Substitutions in a minibinder against Escherichia coli EvgA

The site on EvgA, a DNA-binding transcriptional activator from Escherichia coli, posed a double chemical problem. A strand edge needed partners for its backbone hydrogen bonds, while the aromatic side chains along it needed a complementary hydrophobic surface.

Target sequence: MNAIIIDDHPLAIAAIRNLLIKNDIEILAELTEGGSAVQRVETLKPDIVIIDVDIPGVNGIQVLETLRKRQYSGIIIIVSAKNDHFYGKHCADAGANGFVSKKEGMNNIIAAIEAAKNGYCYFPFSLNRFVGSLTSDQQKTRLLIETRKLVSCGIF

Starting binder, 75 residues: SPESPEQYVVARRSADGTFEGPFLVRVGGKEYPLELPPDFRLTYDQLIAIAREIARTKSPELGLDLVRAFEEAAQ

Folding the sequences together gives this model.
């Protein structure tokens, strides 16, 4: 398999490069901005595109959206320097195969690629709901009650 | 690193942007495979809600209860 890396941070590019080489993934190009990204992907036809969200020019999510609108069918993994998963829903809705925080470890990029090779999308998540100090039975009961409330309200 | 396992979910994306089963939740080095009812699809928000409940409770059974609740609401 082969890949393009799109990231404007030299240390991140070097780390991702070394990670891909260790996993027998050929690197076709390393880009430092978004403005040429769509053309380069359409010309080089990589199997994998790894895109940082925060790149100069056209940002990484805009590149993702444009590639999918133009029917690029390869694997797209979005990476972010931040450790929050704020972009997860937007990346999923735009058709990314996965989202990875670089601060949670570069090895997660390989996990996302392996999932994508098998036709799965990869989404990290964080706990943002507090349940308190409940017993296992109390947690099960509370979950069922809260689930019914959320579903009946149309939130899900 | 094996000492810092990520919490994540993997699922197949359908053409309409929803997610179909089976899917897998990974928490603390353990994997929880979940099956969906036939032809039932999840939004991204529903998928993450299920993944969060499994991570909080360590209970795939509660994850399945949530799937059933979403299925009932869709009827």

In the starting model, the binder's first strand paired with the target from C121 to F125. Its first helix lay against target K89, F123 and F125, and its second reached T147, V151 and F156. Every residue mentioned with a number above 75 belongs to the target, and the rest to the binder. All structures and outcomes were computed, and none was confirmed by experiment. Each mutant was made from the best design so far, called the reference, and compared with it.

A69E+F70L changed the second helix, where A69 had rested on target T147 and F70 on V151 and F156. The variant came out at about parity in predicted affinity and was not kept. E69 only grazed L144 and R148, while L70 settled against L144, so one hydrophobic contact may have stood in for another.

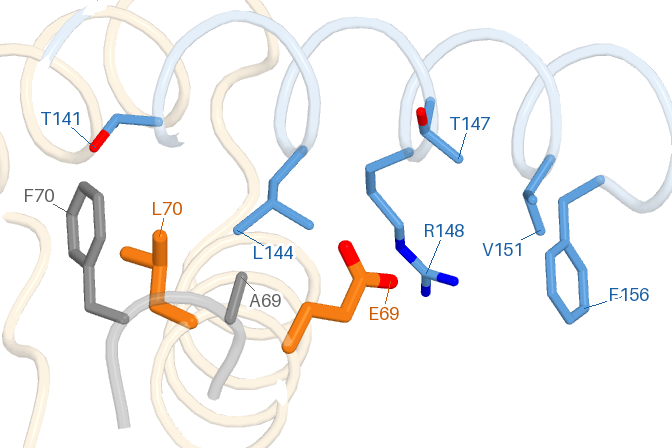
A69E+F70L near target L144, T147, R148, V151 and F156, with old side chains gray, new ones orange and target residues blue. Throughout, dashed lines are the polar contacts of just the one model drawn; the text goes by what most predictions agree on, which may be fewer bonds.

A69E alone replaced the methyl group lying on target T147. Against the reference, it was predicted to make a poorer binder. The glutamate found no stable partner and the pose shifted, separating binder L66 from T147 and F70 from F156. A long, charged side chain probably suited this helix contact poorly, a cost that F70L had apparently offset.

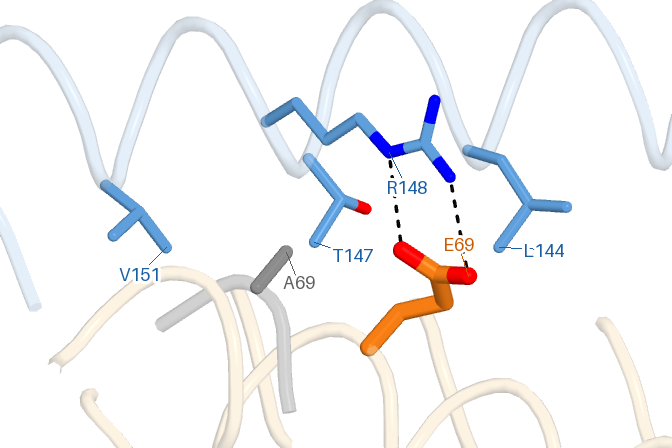
A69E beside target L144, T147, R148 and V151.

T57S+A73G shortened T57, which had brushed target Q139, and A73, which had leaned on V151. Predicted binding worsened greatly. S57 made no lasting contact, and G73 hardly reached V151. Glycine removes a methyl group and tends to destabilize helices, a plausible cause, although its effect was not separated from that of T57S.

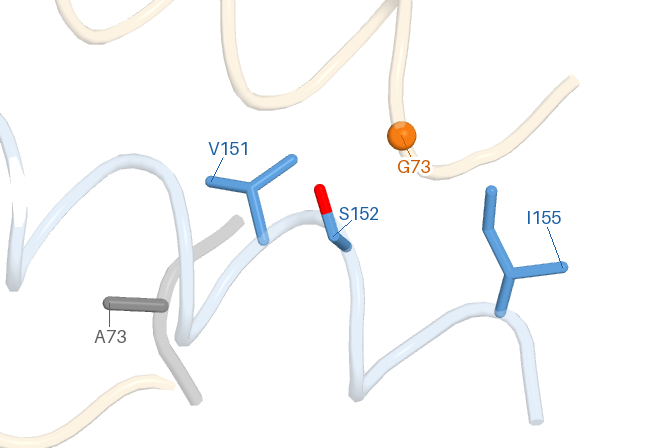
A73G near target V151, S152 and I155, with the old binder laid onto the new pose.

G28N added a side chain at a binder loop position that had no regular contact with the target. It left the design a weaker binder in the prediction. N28 also stayed clear of the target, while binder P22 gained contact with Y120 and L62 lost K140. These contacts did not explain the result; the loop may have depended on glycine's backbone freedom.

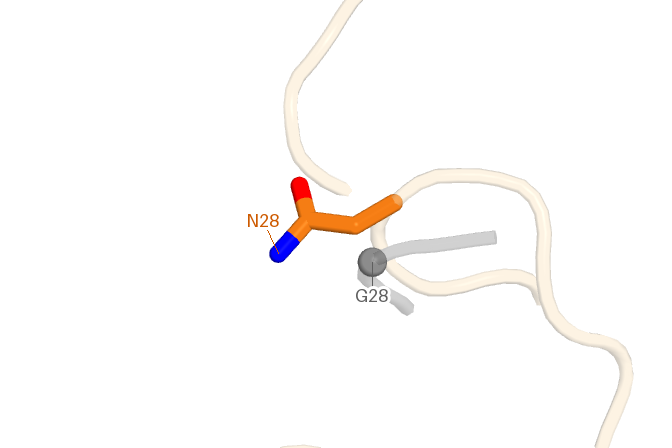
G28N in the binder, with no target residue close enough to be drawn.

A51M+D65V enlarged A51, which had sat against target F125, and removed the charge of D65, at the fringe of L144. Predicted binding strength was far lower than for the reference. No reliable bound arrangement emerged, so new contacts could not be assigned. Methionine may have crowded F125, but valine, a poor helix former, could also have disturbed the second helix.

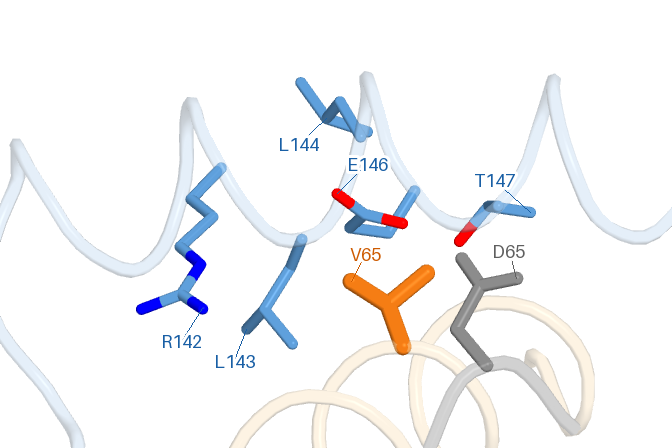
D65V near target R142, L143, L144, E146 and T147.

Y44F removed the hydroxyl from a first-helix ring nestled among target G88, K89, A92 and F123. Benchmarked against the reference, the mutant ranked lower for predicted binding. F44 kept the same neighbours, although binder Q46 no longer lay against F156. The hydroxyl therefore seemed useful, for a reason that the ring's packing did not reveal.

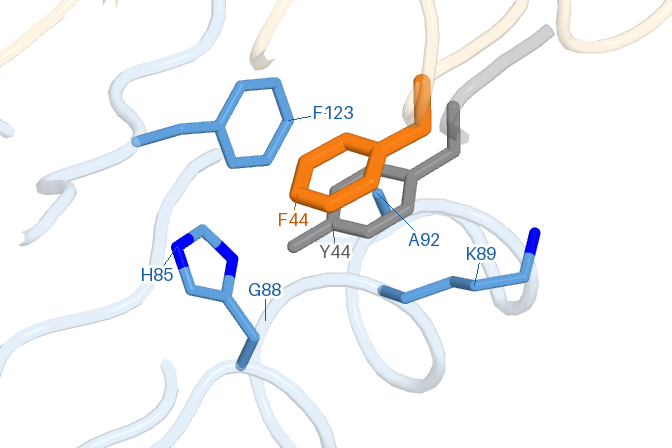
Y44F among target H85, G88, K89, A92 and F123.

Y44R+R56L replaced that same ring together with R56, which had touched target V131. The result was a large loss of predicted affinity. R44 retained only K89, L56 just reached L127, and the pose moved, with binder D45 losing its salt bridge to K89. Exchanging an aromatic ring for a positive charge beside a lysine was probably unfavorable, though R56L may have shared the blame.

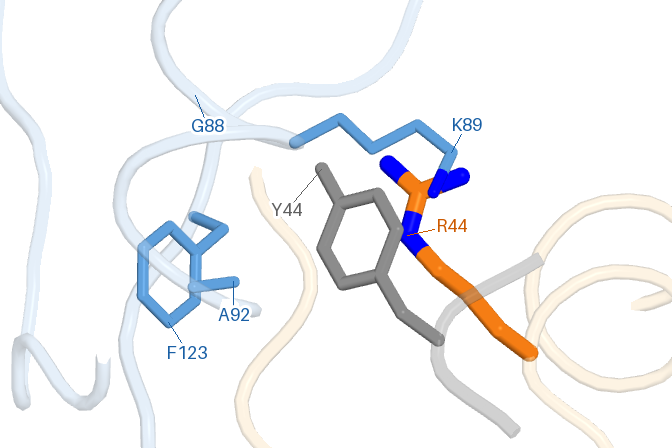
Y44R beside target G88, K89, A92 and F123.

Q46W+A51L added bulk to the first helix. Q46 had touched target F156 and hydrogen-bonded to its backbone, and A51 had faced F125. Against the reference, the pair was predicted to give a much poorer binder. The mutant could not be placed on the target with confidence. As with methionine, a larger residue at 51 may have left too little room for F125, but neither enlargement was tested alone.

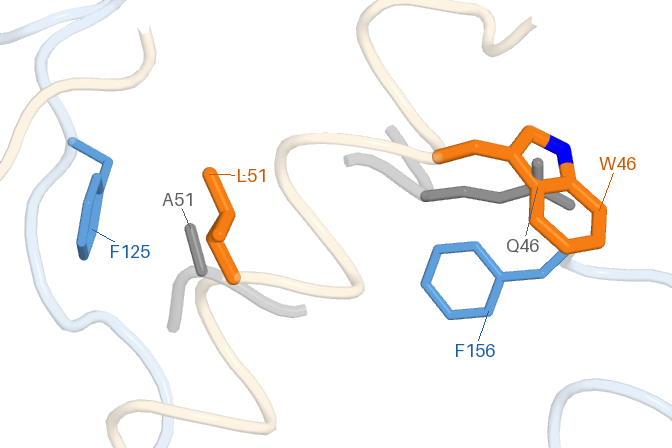
Q46W+A51L near target F125 and F156, with the variant laid onto the earlier design's pose.

A11G removed the methyl group from a first-strand residue whose backbone paired with target C121. Modelled binding fell sharply. G11 kept that hydrogen bond, yet the binder shifted and lost the packing of Q46 with F156, E53 with L143 and L62 with K140. Glycine may have loosened the strand that set the position of the helices.

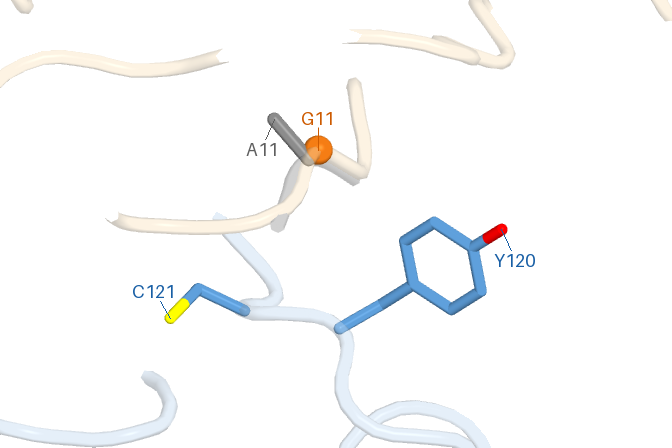
A11G opposite target Y120 and C121.

A11L+P22M enlarged the same partner of target C121 and replaced a loop proline that had skimmed Y120. The pair left the design a far weaker binder by prediction. Its placement was too uncertain for contacts to be read. Branched leucine might have crowded the strand pairing, or the loop might have needed proline's rigidity.

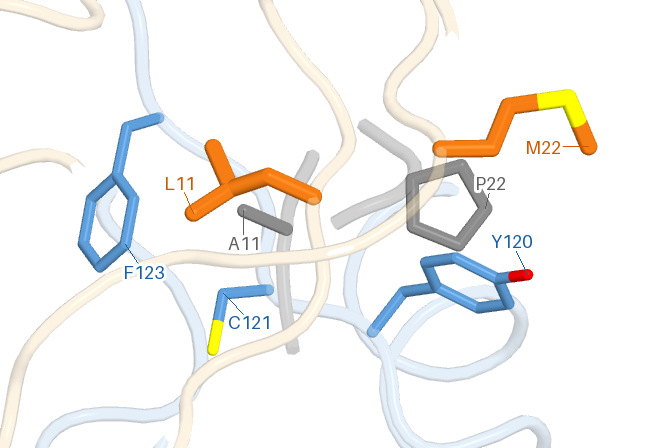
A11L+P22M near target Y120, C121 and F123.

P5E+Q7R changed P5, a loop residue without a steady partner, and Q7, which had paired with the backbone of target F125 and rested against that residue. Predicted binding strength was higher than for the reference, and this mutant became the new reference. E5 remained free. R7 preserved the pairing and packing, added a hydrogen bond to the F125 backbone and reached L127. Next to it, binder Y8 gained a hydrogen bond to E104 and contact with N108 and F123, while V10 and F19 lost C121 and L47 lost F123. Arginine's long aliphatic stem and hydrogen-bonding tip offered a likely explanation, although removing the proline could also have helped the strand settle.

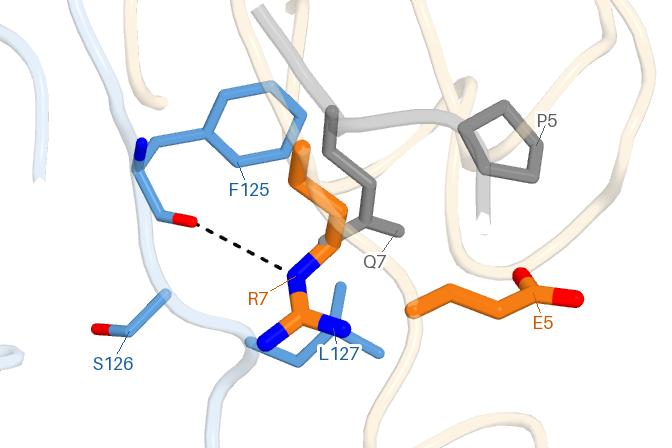
P5E+Q7R with target F125, S126 and L127.

A69E+F70L was then made on this reference, in which A69 touched target T147 and F70 touched T147 and F156. Benchmarked against it, the variant ranked about equally for predicted binding and was not carried forward. Both new side chains lay against T147. Leucine seemed to supply enough hydrophobic surface here even without reaching F156.

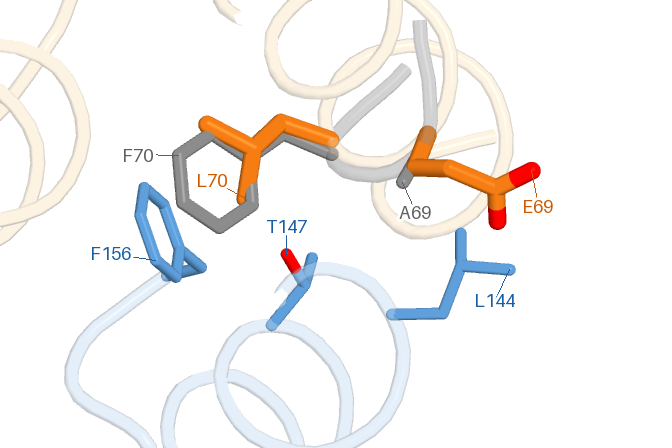
A69E+F70L beside target L144, T147 and F156.

S4H altered a residue in the binder's amino-terminal loop that had no persistent target contact. The variant showed a gain in predicted affinity and became the reference, retaining P5E+Q7R. H4 had no steady partner either, and binder V9 lost its contact with F125. Nothing in the contacts accounted for the gain, though an indirect effect on the loop was possible.

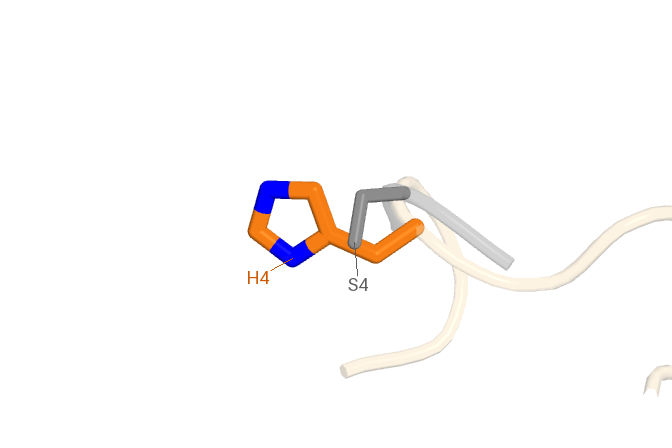
S4H in the binder, with no target residue near enough to be drawn.

V10I+A69W enlarged V10, which had lain against target Y120 and Y122, and A69, which had no stable contact in this reference. The pair was predicted to make a poorer binder than the reference. I10 kept both tyrosines, W69 met L144, and binder F19 regained C121 as the pose shifted. Extra bulk at either position may have displaced the binder at a cost that the added contacts did not repay.

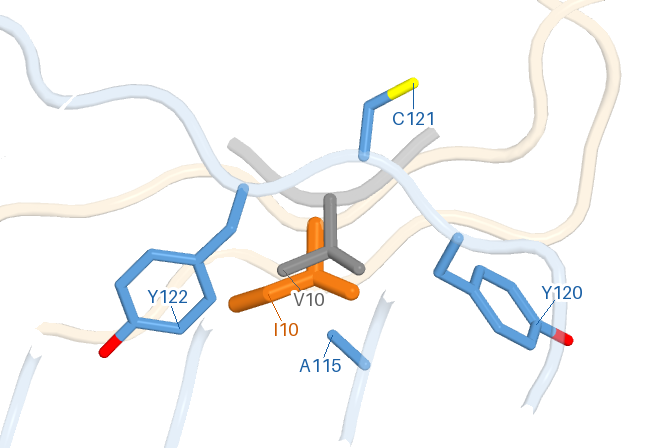
V10I near target A115, Y120, C121 and Y122.

R52Q neutralized a first-helix residue that had flanked target F125 and hydrogen-bonded to the S126 backbone. Predicted binding held roughly steady, and the reference stayed. Q52 preserved both interactions, touched L127 and R129, and hydrogen-bonded to R129. The position seemed to need a polar side chain with some reach more than it needed a positive charge.

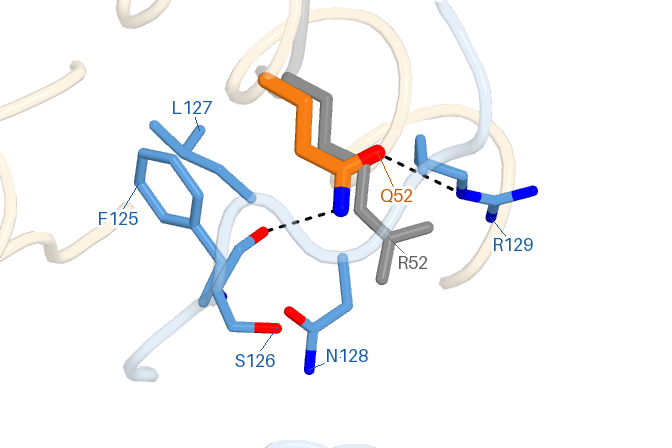
R52Q alongside target F125, S126, L127, N128 and R129.

A11M+P22R changed the alanine paired with target C121 and the proline at the edge of Y120. It left the design a weaker binder in the model. M11 maintained the backbone bond and reached F123, R22 only brushed Y120, and binder R13 lost its contact with C121. Flexible methionine could evidently be accommodated, but alanine still seemed the best size, with the caveat that both larger replacements had come with a substitution at P22.

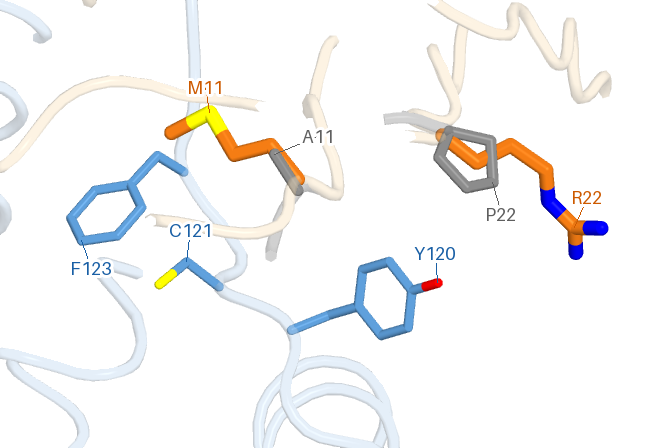
A11M+P22R near target Y120, C121 and F123.

Y8T+L62M replaced L62, by then without a steady target contact, and Y8, which had hydrogen-bonded to target E104 and the S101 backbone while lying against N108, Y122, F123 and P124. Predicted binding strength seemed level with the reference, which was retained. T8 touched only Y122 and P124, and M62 stayed unengaged. Binder E6 lost E104 and N108 and V10 lost Y122, while F19 and L47 recovered C121 and F123, respectively. That repacking, with threonine's preference for strands, may have made up for the missing ring.

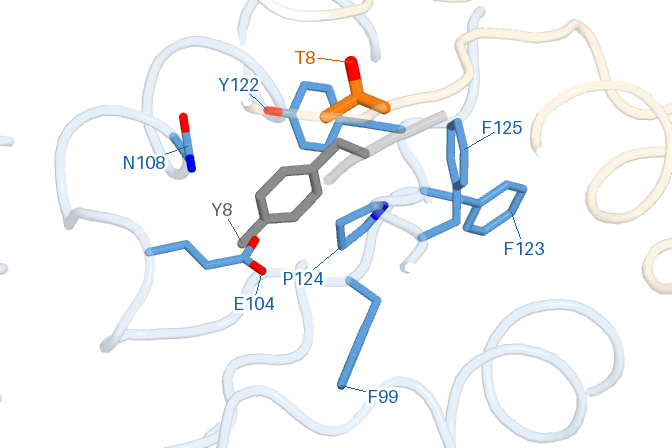
Y8T among target F99, E104, N108, Y122, F123, P124 and F125.

The best design overall was S4H+P5E+Q7R, which had a confidently modelled interface and ranked far above the starting binder for predicted binding.

Final sequence: SPEHEERYVVARRSADGTFEGPFLVRVGGKEYPLELPPDFRLTYDQLIAIAREIARTKSPELGLDLVRAFEEAAQ

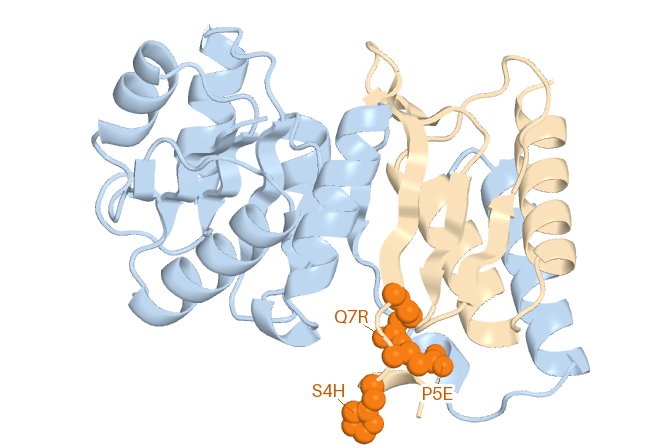
The whole final complex, with the target pale blue, the binder pale orange and the side chains changed by S4H+P5E+Q7R as orange spheres.

Taken together, the predictions favored a binder strand whose positions 7, 9 and 11 paired with the backbone of target F125, F123 and C121. They preferred alanine at 11 and arginine at 7, where it reached L127, although arginine was only assessed together with E5. Histidine at 4 and glycine at 28 were also preferred, without steady target contacts to explain why.

In the first helix, the predictions favored tyrosine at 44 against target G88, K89 and A92. In the final model it also hydrogen-bonded to the K89 backbone, a possible reason for its advantage over phenylalanine, while D45 formed a salt bridge with the same lysine. Target F125 was cradled by binder V25, I48, A51 and A55, with either arginine or glutamine serving at 52. Threonine at 8 and leucine at 70 were tolerated in the pairs tested. The predictions argued against glycine at 11 and a lone glutamate at 69, and, less certainly because the substitutions came in pairs, against bulk at 11 or 51, positive charge at 44 and glycine at 73.